# Reading an antibody interface on a helical LYR protein

The surface this antibody covers is mostly helical, with small polar, hydrophobic and basic side chains along one stretch and a cluster of acidic ones along another. It belongs to a Complex 1 LYR protein domain-containing protein from Percomorphaceae.

Target sequence: MAASTRSQVISLYKVMLKESSRFPSYNYRTYALRRVRDAFRANREVEDPKAVERLMDEGEQMLALIQRQV

Starting Fv: VH: QVQLQESGPGLVEPSGTLSLTCAVSGGSFTSDLTWTWVRQTPGTGLEWIGEIYSEGSTNYNPSLKSRVTISVDKSKNQFSLKLSSVIAADTAAYYCARADAFTKDLDYWGQGTLVTVSS VL: DIQMTQSPSSLSASVGDRVSITCRASQNIRMFVNWYQQKPGKAPKLLINAAFSRQSGVPSRVSGSGSGTDFTLTISSLQSEDFATYYCQQVSPYPLTFGQGTKVEIK

Predicted structure:
């Protein structure tokens, strides 16, 4: 499997933002969006390949949880 | 609303150059987007040709890279495709499309234009 | 290059049927799969990105699932407007590649 890139991490955050915006509860939606935005800002310049792979793994797990809730 | 429309000759001679232009309306060339060409044949289906960023950098399908040039003209709000040394297998419907620069989702497409390579 | 293999190549179904289309990637692509619908004479229309995430206006009867190498598009109760050809596309890495398509026809 080819190594993940910073561009793929950004793509993953964009999907998380899209799905989080669809939560019907205002409080949970606002909380989820803030968490995703904070994670994006903290990690948008990450380039270490191992850190990128960890962010991808963590993001996939988060998307699975989001998918279950929507 | 963003709209894309392909234009160019529908018939190209073998060994000639296929040249298409995509006019973009209702949107602008920004760094968060790419501008993409895709072609389709009944036999081979959909094939990604390549993409261009607003600043001019490109990514091409390696299968076509030696013959493909994609260009952008921001002043005309257009981008273009040139495919040189065409053969019969290049006969296809050609689509222009917009993609997100990161997710690569092709969310807006032109109507498509048929280009036939024949003598 | 990553090959995307769809199955079946075609299927016949009636309104109300549940249909499933599969797409297999030649290597692990995580969730980086899009699904498109195409009707005759029209450009493809994006339905789903990231294996499961529906575009606006796409009805809930259309769903996507899978990760890694095996992906599925499901239409839970087929409607007349769903008769079309469906394509998967992998979007990581370059070159971006499409499956060969699955034609869903009226029985």
């Amino acid at each position: 499997m080819a190594a993940s890139t910073r561009s793929q991490v950004i793509s993953l955050y964009k999907v998380m933002l899209k799905e989080s915006s669809r939560f019907p509860s205002y409080n949970y939606r606002t909380y989820a969006l803030r968490r995703v935005r904070d994670a994006f800002r903290a990690n948008r310049e990450v380039e270490d390949p191992k850190a990128v792979e960890r962010l991808m793994d963590e993001g996939e797990q988060m998307l699975a949880l989001i998918q279950r809730q929507v | 609303q963003v709209q894309l429309q392909e234009s160019g000759p529908g018939l190209v001679e073998p060994s000639g150059t296929l040249s298409l232009t995509c006019a973009v309306s209702g949107g602008s060339f920004t760094s968060d987007l790419t501008w993409t060409w895709v072609r389709q044949t009944p036999g081979t289906g959909l094939e990604w040709i390549g993409e261009i960023y607003s600043e001019g950098s490109t990514n091409y399908n390696p299968s076509l890279k030696s013959r493909v040039t994609i260009s952008v003209d921001k002043s005309k709000n257009q981008f273009s495709l040139k495919l040189s040394s065409v053969i019969a297998a290049d006969t296809a419907a050609y689509y222009c499309a917009r993609a997100d620069a990161f997710t690569k989702d092709l969310d807006y497409w032109g109507q498509g234009t048929l280009v036939t390579v024949s003598s | 290059d990553i090959q995307m293999t769809q199955s079946p190549s075609s299927l016949s179904a009636s309104v109300g049927d549940r249909v499933s289309i599969t797409c297999r990637a030649s290597q692990n692509i995580r969730m980086f799969v899009n699904w498109y619908q195409q009707k005759p004479g029209k450009a493809p229309k994006l339905l789903i990105n990231a294996a499961f995430s529906r575009q606006s206006g796409v009805p809930s009867r259309v769903s996507g699932s899978g990760s890694g190498t095996d992906f599925t598009l499901t239409i839970s109760s087929l409607q007349s407007e769903d008769f079309a050809t469906y394509y998967c596309q992998q979007v990581s890495p370059y070159p971006l590649t499409f499956g060969q398509g699955t034609k869903v026809e009226i029985k």

All structures and binding effects here come from computation, and none has been measured. Binder positions carry HC (heavy chain) or LC (light chain) and are numbered sequentially along each chain, not by an antibody scheme. Residues without a chain label are the target's.

## CDR-H3 and the light chain loops

The first mutant combines HC F to N at position 102, LC Q to L at position 27 and LC R to L at position 30. HC F102 lies against S7, I10, S11 and K14, while LC Q27 only grazes M1 and A2. LC R30 forms salt bridges with E53, D57 and E60, hydrogen-bonds to S4 and leans on M56.

On this prediction, the mutations would make binding much weaker. No reliable pose emerges. Losing both a broad ring and the charge facing the acidic cluster is a plausible cause.

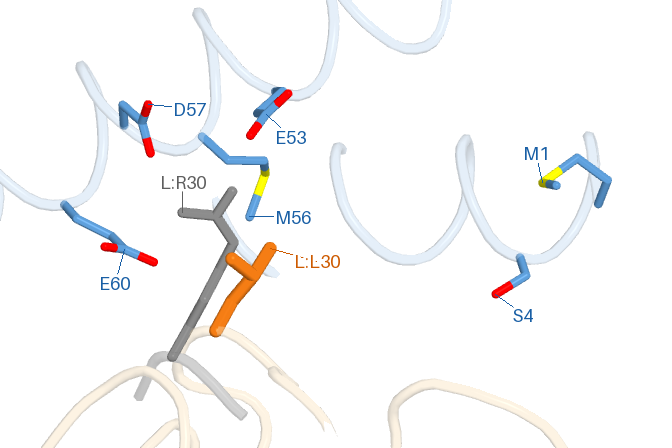
LC R to L at position 30 beside S4, E53, M56, D57 and E60, with the old side chain gray, the new one orange and target residues blue. The close-ups each come from a single predicted structure, whose polar contacts are dashed; a bond that most other predictions lack is treated as absent in the text.

The starting design remains the best design so far. Next come HC F to L at position 102, LC F to Y at position 32 and LC S to P at position 56. Besides the ring over S7 to K14, these replace LC F32, which rests on Q8 and M56, and a serine at the fringe of R22.

Under these mutations, predicted affinity moves sharply downward. The complex is too uncertain to read, though leucine may cover less helix and the added hydroxyl may fit poorly.

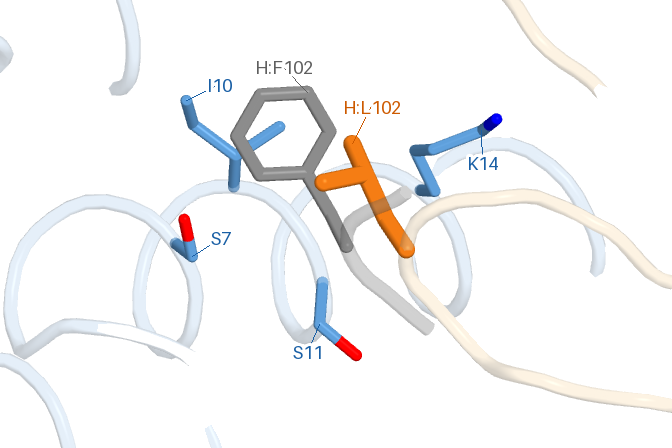
HC F to L at position 102, with S7, I10, S11 and K14.

Another mutant pairs HC F to L at position 102 with LC F to L at position 32 and LC R to D at position 54. Both rings cover the patches just described, and LC R54 hydrogen-bonds through its backbone to K18 and R22.

Introduced into this binder, the set is a large predicted setback, again without a dependable pose. Leucine keeps the hydrophobicity, so the flat shape of the rings may matter.

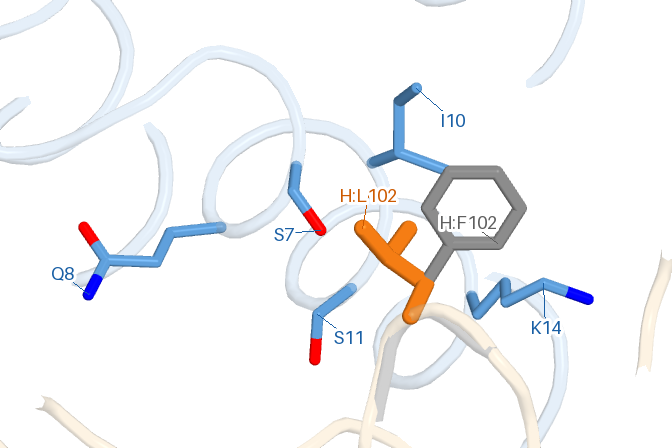
HC F to L at position 102, laid onto the earlier design's pose, with S7, Q8, I10, S11 and K14.

Now take HC D to N at position 100, LC S to N at position 53 and LC S to D at position 92. HC D100 makes a salt bridge with K14, LC S53 hydrogen-bonds to K18 and E19, and LC S92 hydrogen-bonds to Q8.

Computed binding after these mutations is far weaker, and the placement is unresolved. Asparagine cannot supply the charge that pairs with K14, and larger side chains may disrupt the serines' hydrogen bonds.

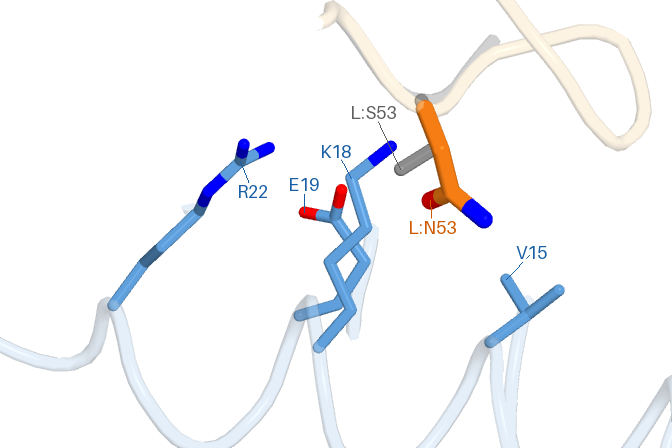
LC S to N at position 53, laid onto the earlier design's pose, with V15, K18, E19 and R22.

The next pair is HC T to I at position 103, where threonine touches S11 and K14, and LC F to L at position 32, over Q8 and M56.

Here is the prediction for the pair: binding is down steeply. With no trustworthy pose, I suspect the missing ring, although isoleucine could also be too large.

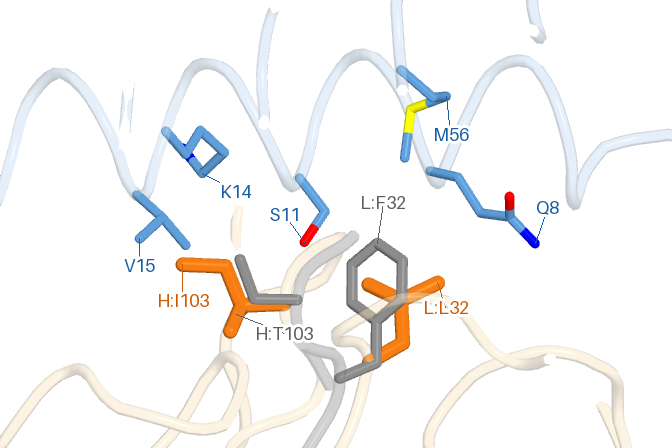
HC T to I at position 103 and LC F to L at position 32, with Q8, S11, K14, V15 and M56.

## CDR-L2 along K18, E19 and R22

This mutant stays within one LC loop: S to D at position 53, R to P at position 54 and S to D at position 56. The original residues provide hydrogen bonds to K18 and E19, backbone bonds to K18 and R22, and a glancing contact with R22, respectively.

The computed verdict is strongly destabilizing for binding. LC D53 gains salt bridges with K18 and R22 but sits close to the equally negative E19. LC P54 keeps the backbone bonds, LC D56 hardly reaches R22, and LC N28 leaves M1. Repulsion from E19, where serine made a hydrogen bond, may outweigh the new charge pairs.

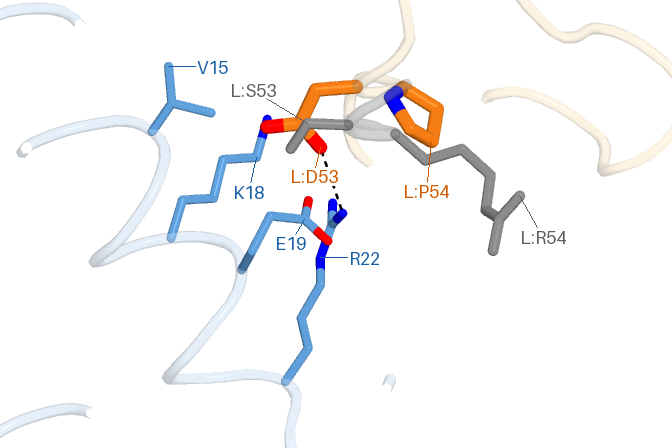
LC S to D at position 53 and R to P at position 54, with V15, K18, E19 and R22.

## The helix face around S11 and its neighbors

Still on the starting design, consider HC F to Y at position 102 and HC T to V at position 103. The ring spans S7, I10, S11 and K14, and the threonine shares the last two.

On this prediction, the pair would make binding stronger, and it becomes the best design so far. Both residues keep their packing, and HC Y102 adds a hydrogen bond with S11 involving backbone. Valine resembles threonine in shape but has no hydroxyl to strip of water. Either change could supply the gain.

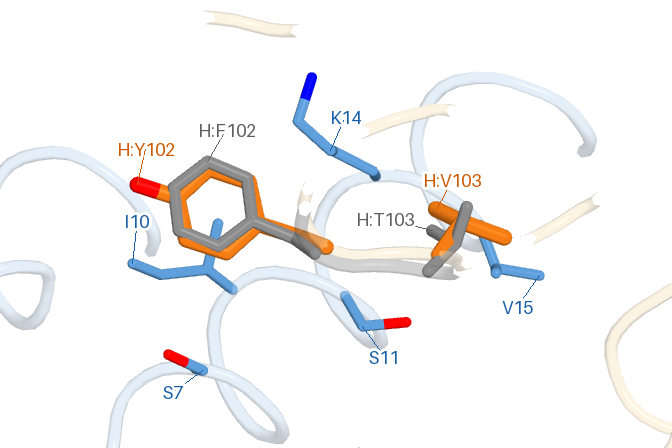
HC F to Y at position 102 and T to V at position 103, with S7, I10, S11, K14 and V15.

With both carried forward, the next mutations are HC V to F at position 103, against S11 and K14, and LC M to I at position 31, which here touches L12 and L63.

Under this pair, modelled affinity moves downward. HC F103 reaches V15, but HC D100 loses its packing on K14 and LC I31 only skims L12, E60 and L63. The ring may crowd its neighbors, while branched isoleucine probably lacks methionine's reach.

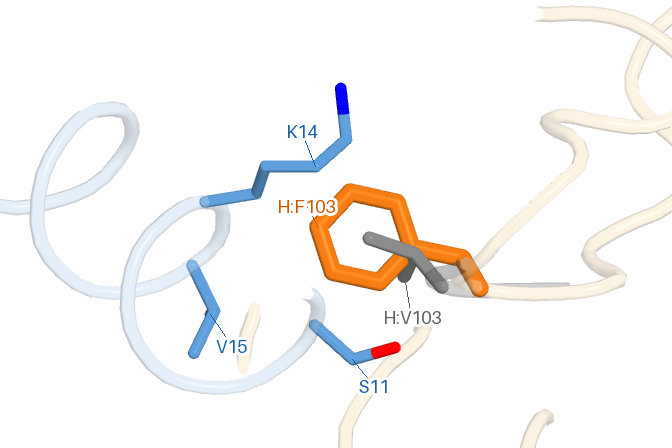
HC V to F at position 103, with S11, K14 and V15.

Next are HC Y to Q at position 102, LC A to Y at position 50 and LC F to Y at position 52. The tyrosine covers S7 to K14, LC A50 touches V15, and LC F52 lies across E19, L63 and Q67.

Introduced together, they are a predicted setback. HC Q102 hydrogen-bonds to K14 but loses the S11 bond. LC Y50 contacts L12, V15 and L63 and hydrogen-bonds to E60, while LC Y52 retains only Q67 and LC M31 shifts from L12 to E60. The bulk at LC position 50 seems to displace existing contacts.

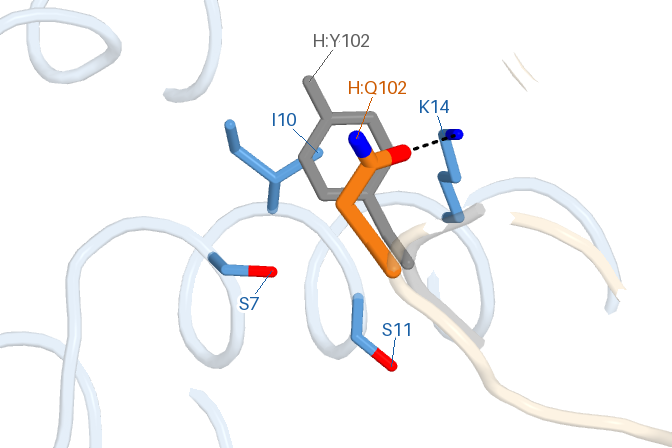
HC Y to Q at position 102, with S7, I10, S11 and K14.

The following mutant has HC V to N at position 103, LC F to Y at position 52 and LC S to G at position 53. These residues previously met S11 and K14; E19, L63 and Q67; and K18 and E19.

Predicted binding afterward is much weaker. HC N103 hydrogen-bonds to S11 but leaves K14, HC Y102 loses S11, and HC D100 stops packing on K14. LC Y52 loses E19, LC G53 drops the serine's hydrogen bonds, and LC R54 sits near the like-charged R22. Both ends of this helix face appear to loosen.

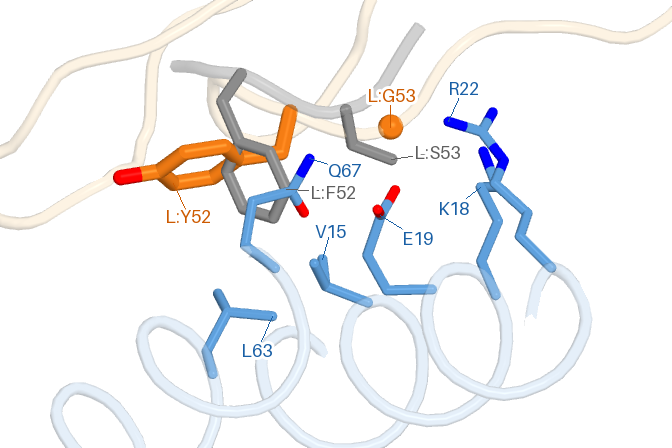
LC F to Y at position 52 and S to G at position 53, with V15, K18, E19, R22, L63 and Q67.

## The rim at A2 and R22

Out at the edges, take LC N to L at position 28, S to D at position 56 and P to L at position 93. The asparagine brushes A2, the serine brushes R22, and the proline rests on A2.

Here is the computed call: binding is up, making this the best design so far. LC D56 forms a salt bridge with R22, LC L93 stays on A2, and LC L28 has no lasting contact. The bridge is the likeliest contributor, though it is not isolated. The same aspartate failed to form it when LC positions 53 and 54 also changed, so the surrounding loop probably matters.

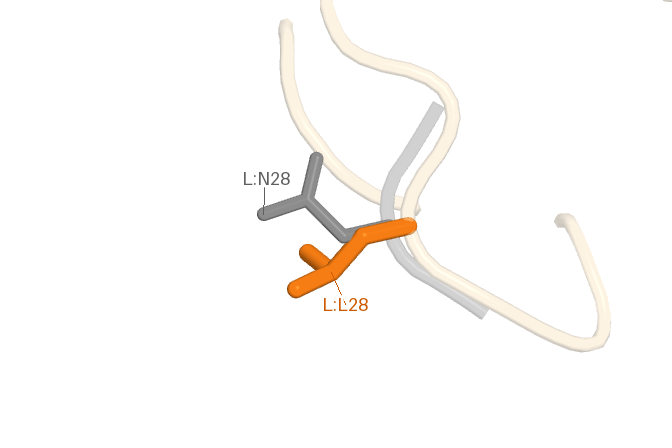
LC N to L at position 28, with no target residue close enough to be drawn.

## Between the S7 to K14 face and the acidic cluster

Keeping those rim mutations, the next mutant adds HC Y to D at position 102, LC F to W at position 32 and LC L to F at position 93. The outgoing residues cover S7 to K14, Q8 and M56, and A2, respectively.

The predicted verdict is destabilizing for binding. HC D102 bonds to S7 and forms a salt bridge with K14. LC W32 hydrogen-bonds to Q8 and contacts S11, L12 and M56, LC F93 touches M1, and LC S92 gains a backbone bond with A3. However, LC M31 loses L12 and LC S53 stops packing on E19. The additions apparently cannot repay the lost tyrosine and disturbed packing.

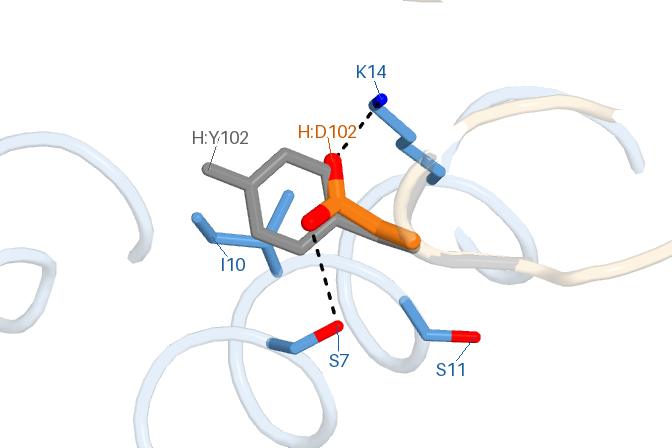
HC Y to D at position 102, with S7, I10, S11 and K14.

HC Y to D at position 102, again replacing the ring over S7 to K14, now comes with LC M to L at position 31, where methionine touches L12 and E60.

On this prediction, the pair would make binding weaker. HC D102 again bonds to S7 and K14 but lacks the S11 hydrogen bond, and LC L31 keeps only L12. LC F32 gains L12, while LC L93 and LC Y94 pick up M1. Placing a charge against I10 may cost more than the salt bridge returns.

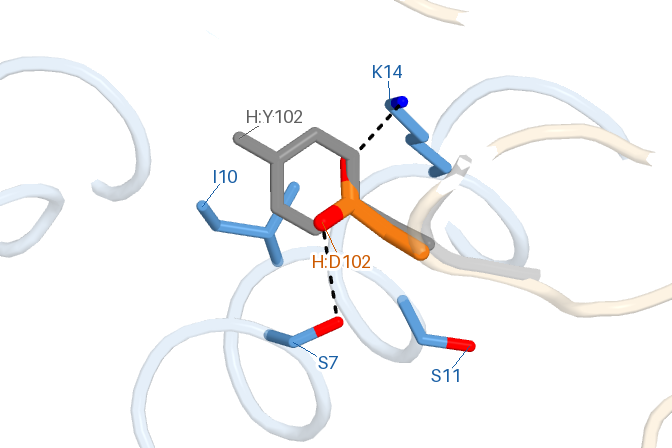
HC Y to D at position 102 among S7, I10, S11 and K14.

Another mutant makes LC R to D at position 30, S to T at position 53 and Y to W at position 94. The arginine pairs with E53, D57 and E60, the serine bonds to K18 and E19, and the tyrosine has no consistent contact.

Under these mutations, expected affinity falls steeply, leaving no credible pose. An aspartate facing the acidic cluster is the obvious suspect, although threonine's extra methyl could also interfere.

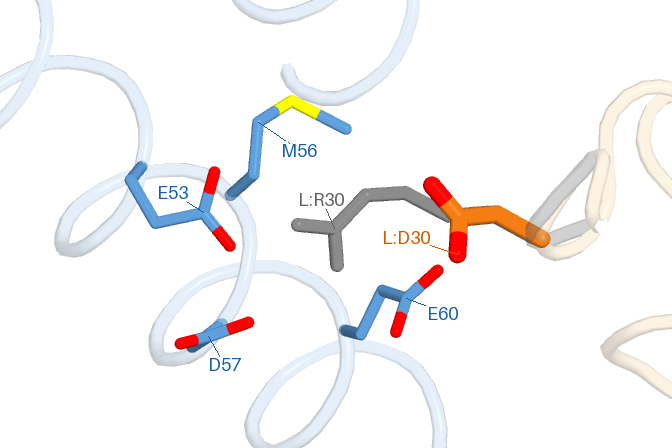
LC R to D at position 30, laid onto the earlier design's pose, with E53, M56, D57 and E60.

Then come HC Y to T at position 102, LC R to Y at position 30 and LC F to T at position 32. They replace the ring on S7 to K14, the acidic cluster's partner, and the ring on Q8 and M56.

Introduced into this binder, they are a major predicted setback. No arrangement is convincing, probably because threonine covers little surface and tyrosine offers no positive charge.

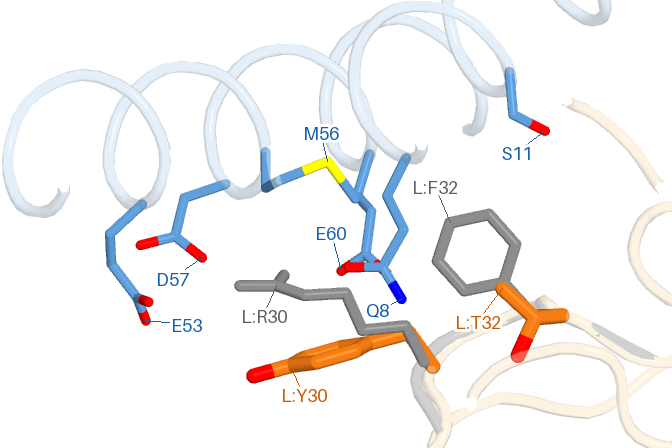
LC R to Y at position 30 and F to T at position 32, laid onto the earlier design's pose, with Q8, S11, E53, M56, D57 and E60.

## The whole interface

The best design overall carries HC Y102 and V103 with LC L28, D56 and L93. It is predicted to bind better than the start, with a confidently modelled interface.

Final Fv: VH: QVQLQESGPGLVEPSGTLSLTCAVSGGSFTSDLTWTWVRQTPGTGLEWIGEIYSEGSTNYNPSLKSRVTISVDKSKNQFSLKLSSVIAADTAAYYCARADAYVKDLDYWGQGTLVTVSS VL: DIQMTQSPSSLSASVGDRVSITCRASQLIRMFVNWYQQKPGKAPKLLINAAFSRQDGVPSRVSGSGSGTDFTLTISSLQSEDFATYYCQQVSLYPLTFGQGTKVEIK

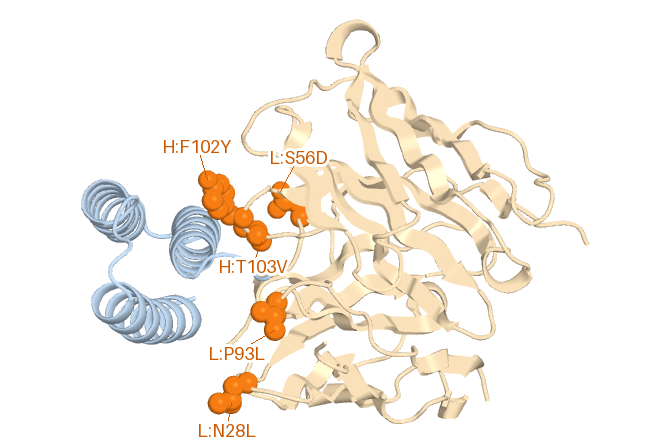
The final complex, with the target pale blue, the binder pale orange and side chains that differ from the start as orange spheres.

Every mutant changes several positions, so individual preferences are inferences. The predictions favor an aromatic ring at HC position 102 over S7, I10, S11 and K14, with compact valine beside it and HC D100 paired with K14. They favor LC R30 against E53, D57 and E60, and hydrophobic coverage from LC M31, F32, A50 and F52 across L12, V15, M56 and L63. Along K18, E19 and R22, they favor LC S53, an intact loop backbone and an aspartate at LC position 56.

They argue against trading the central rings for smaller side chains, removing the charge at LC position 30, placing an acid beside E19, or adding bulk that displaces neighbors. New contacts alone do not reliably improve predicted binding here, and the favored designs keep the central ones in place.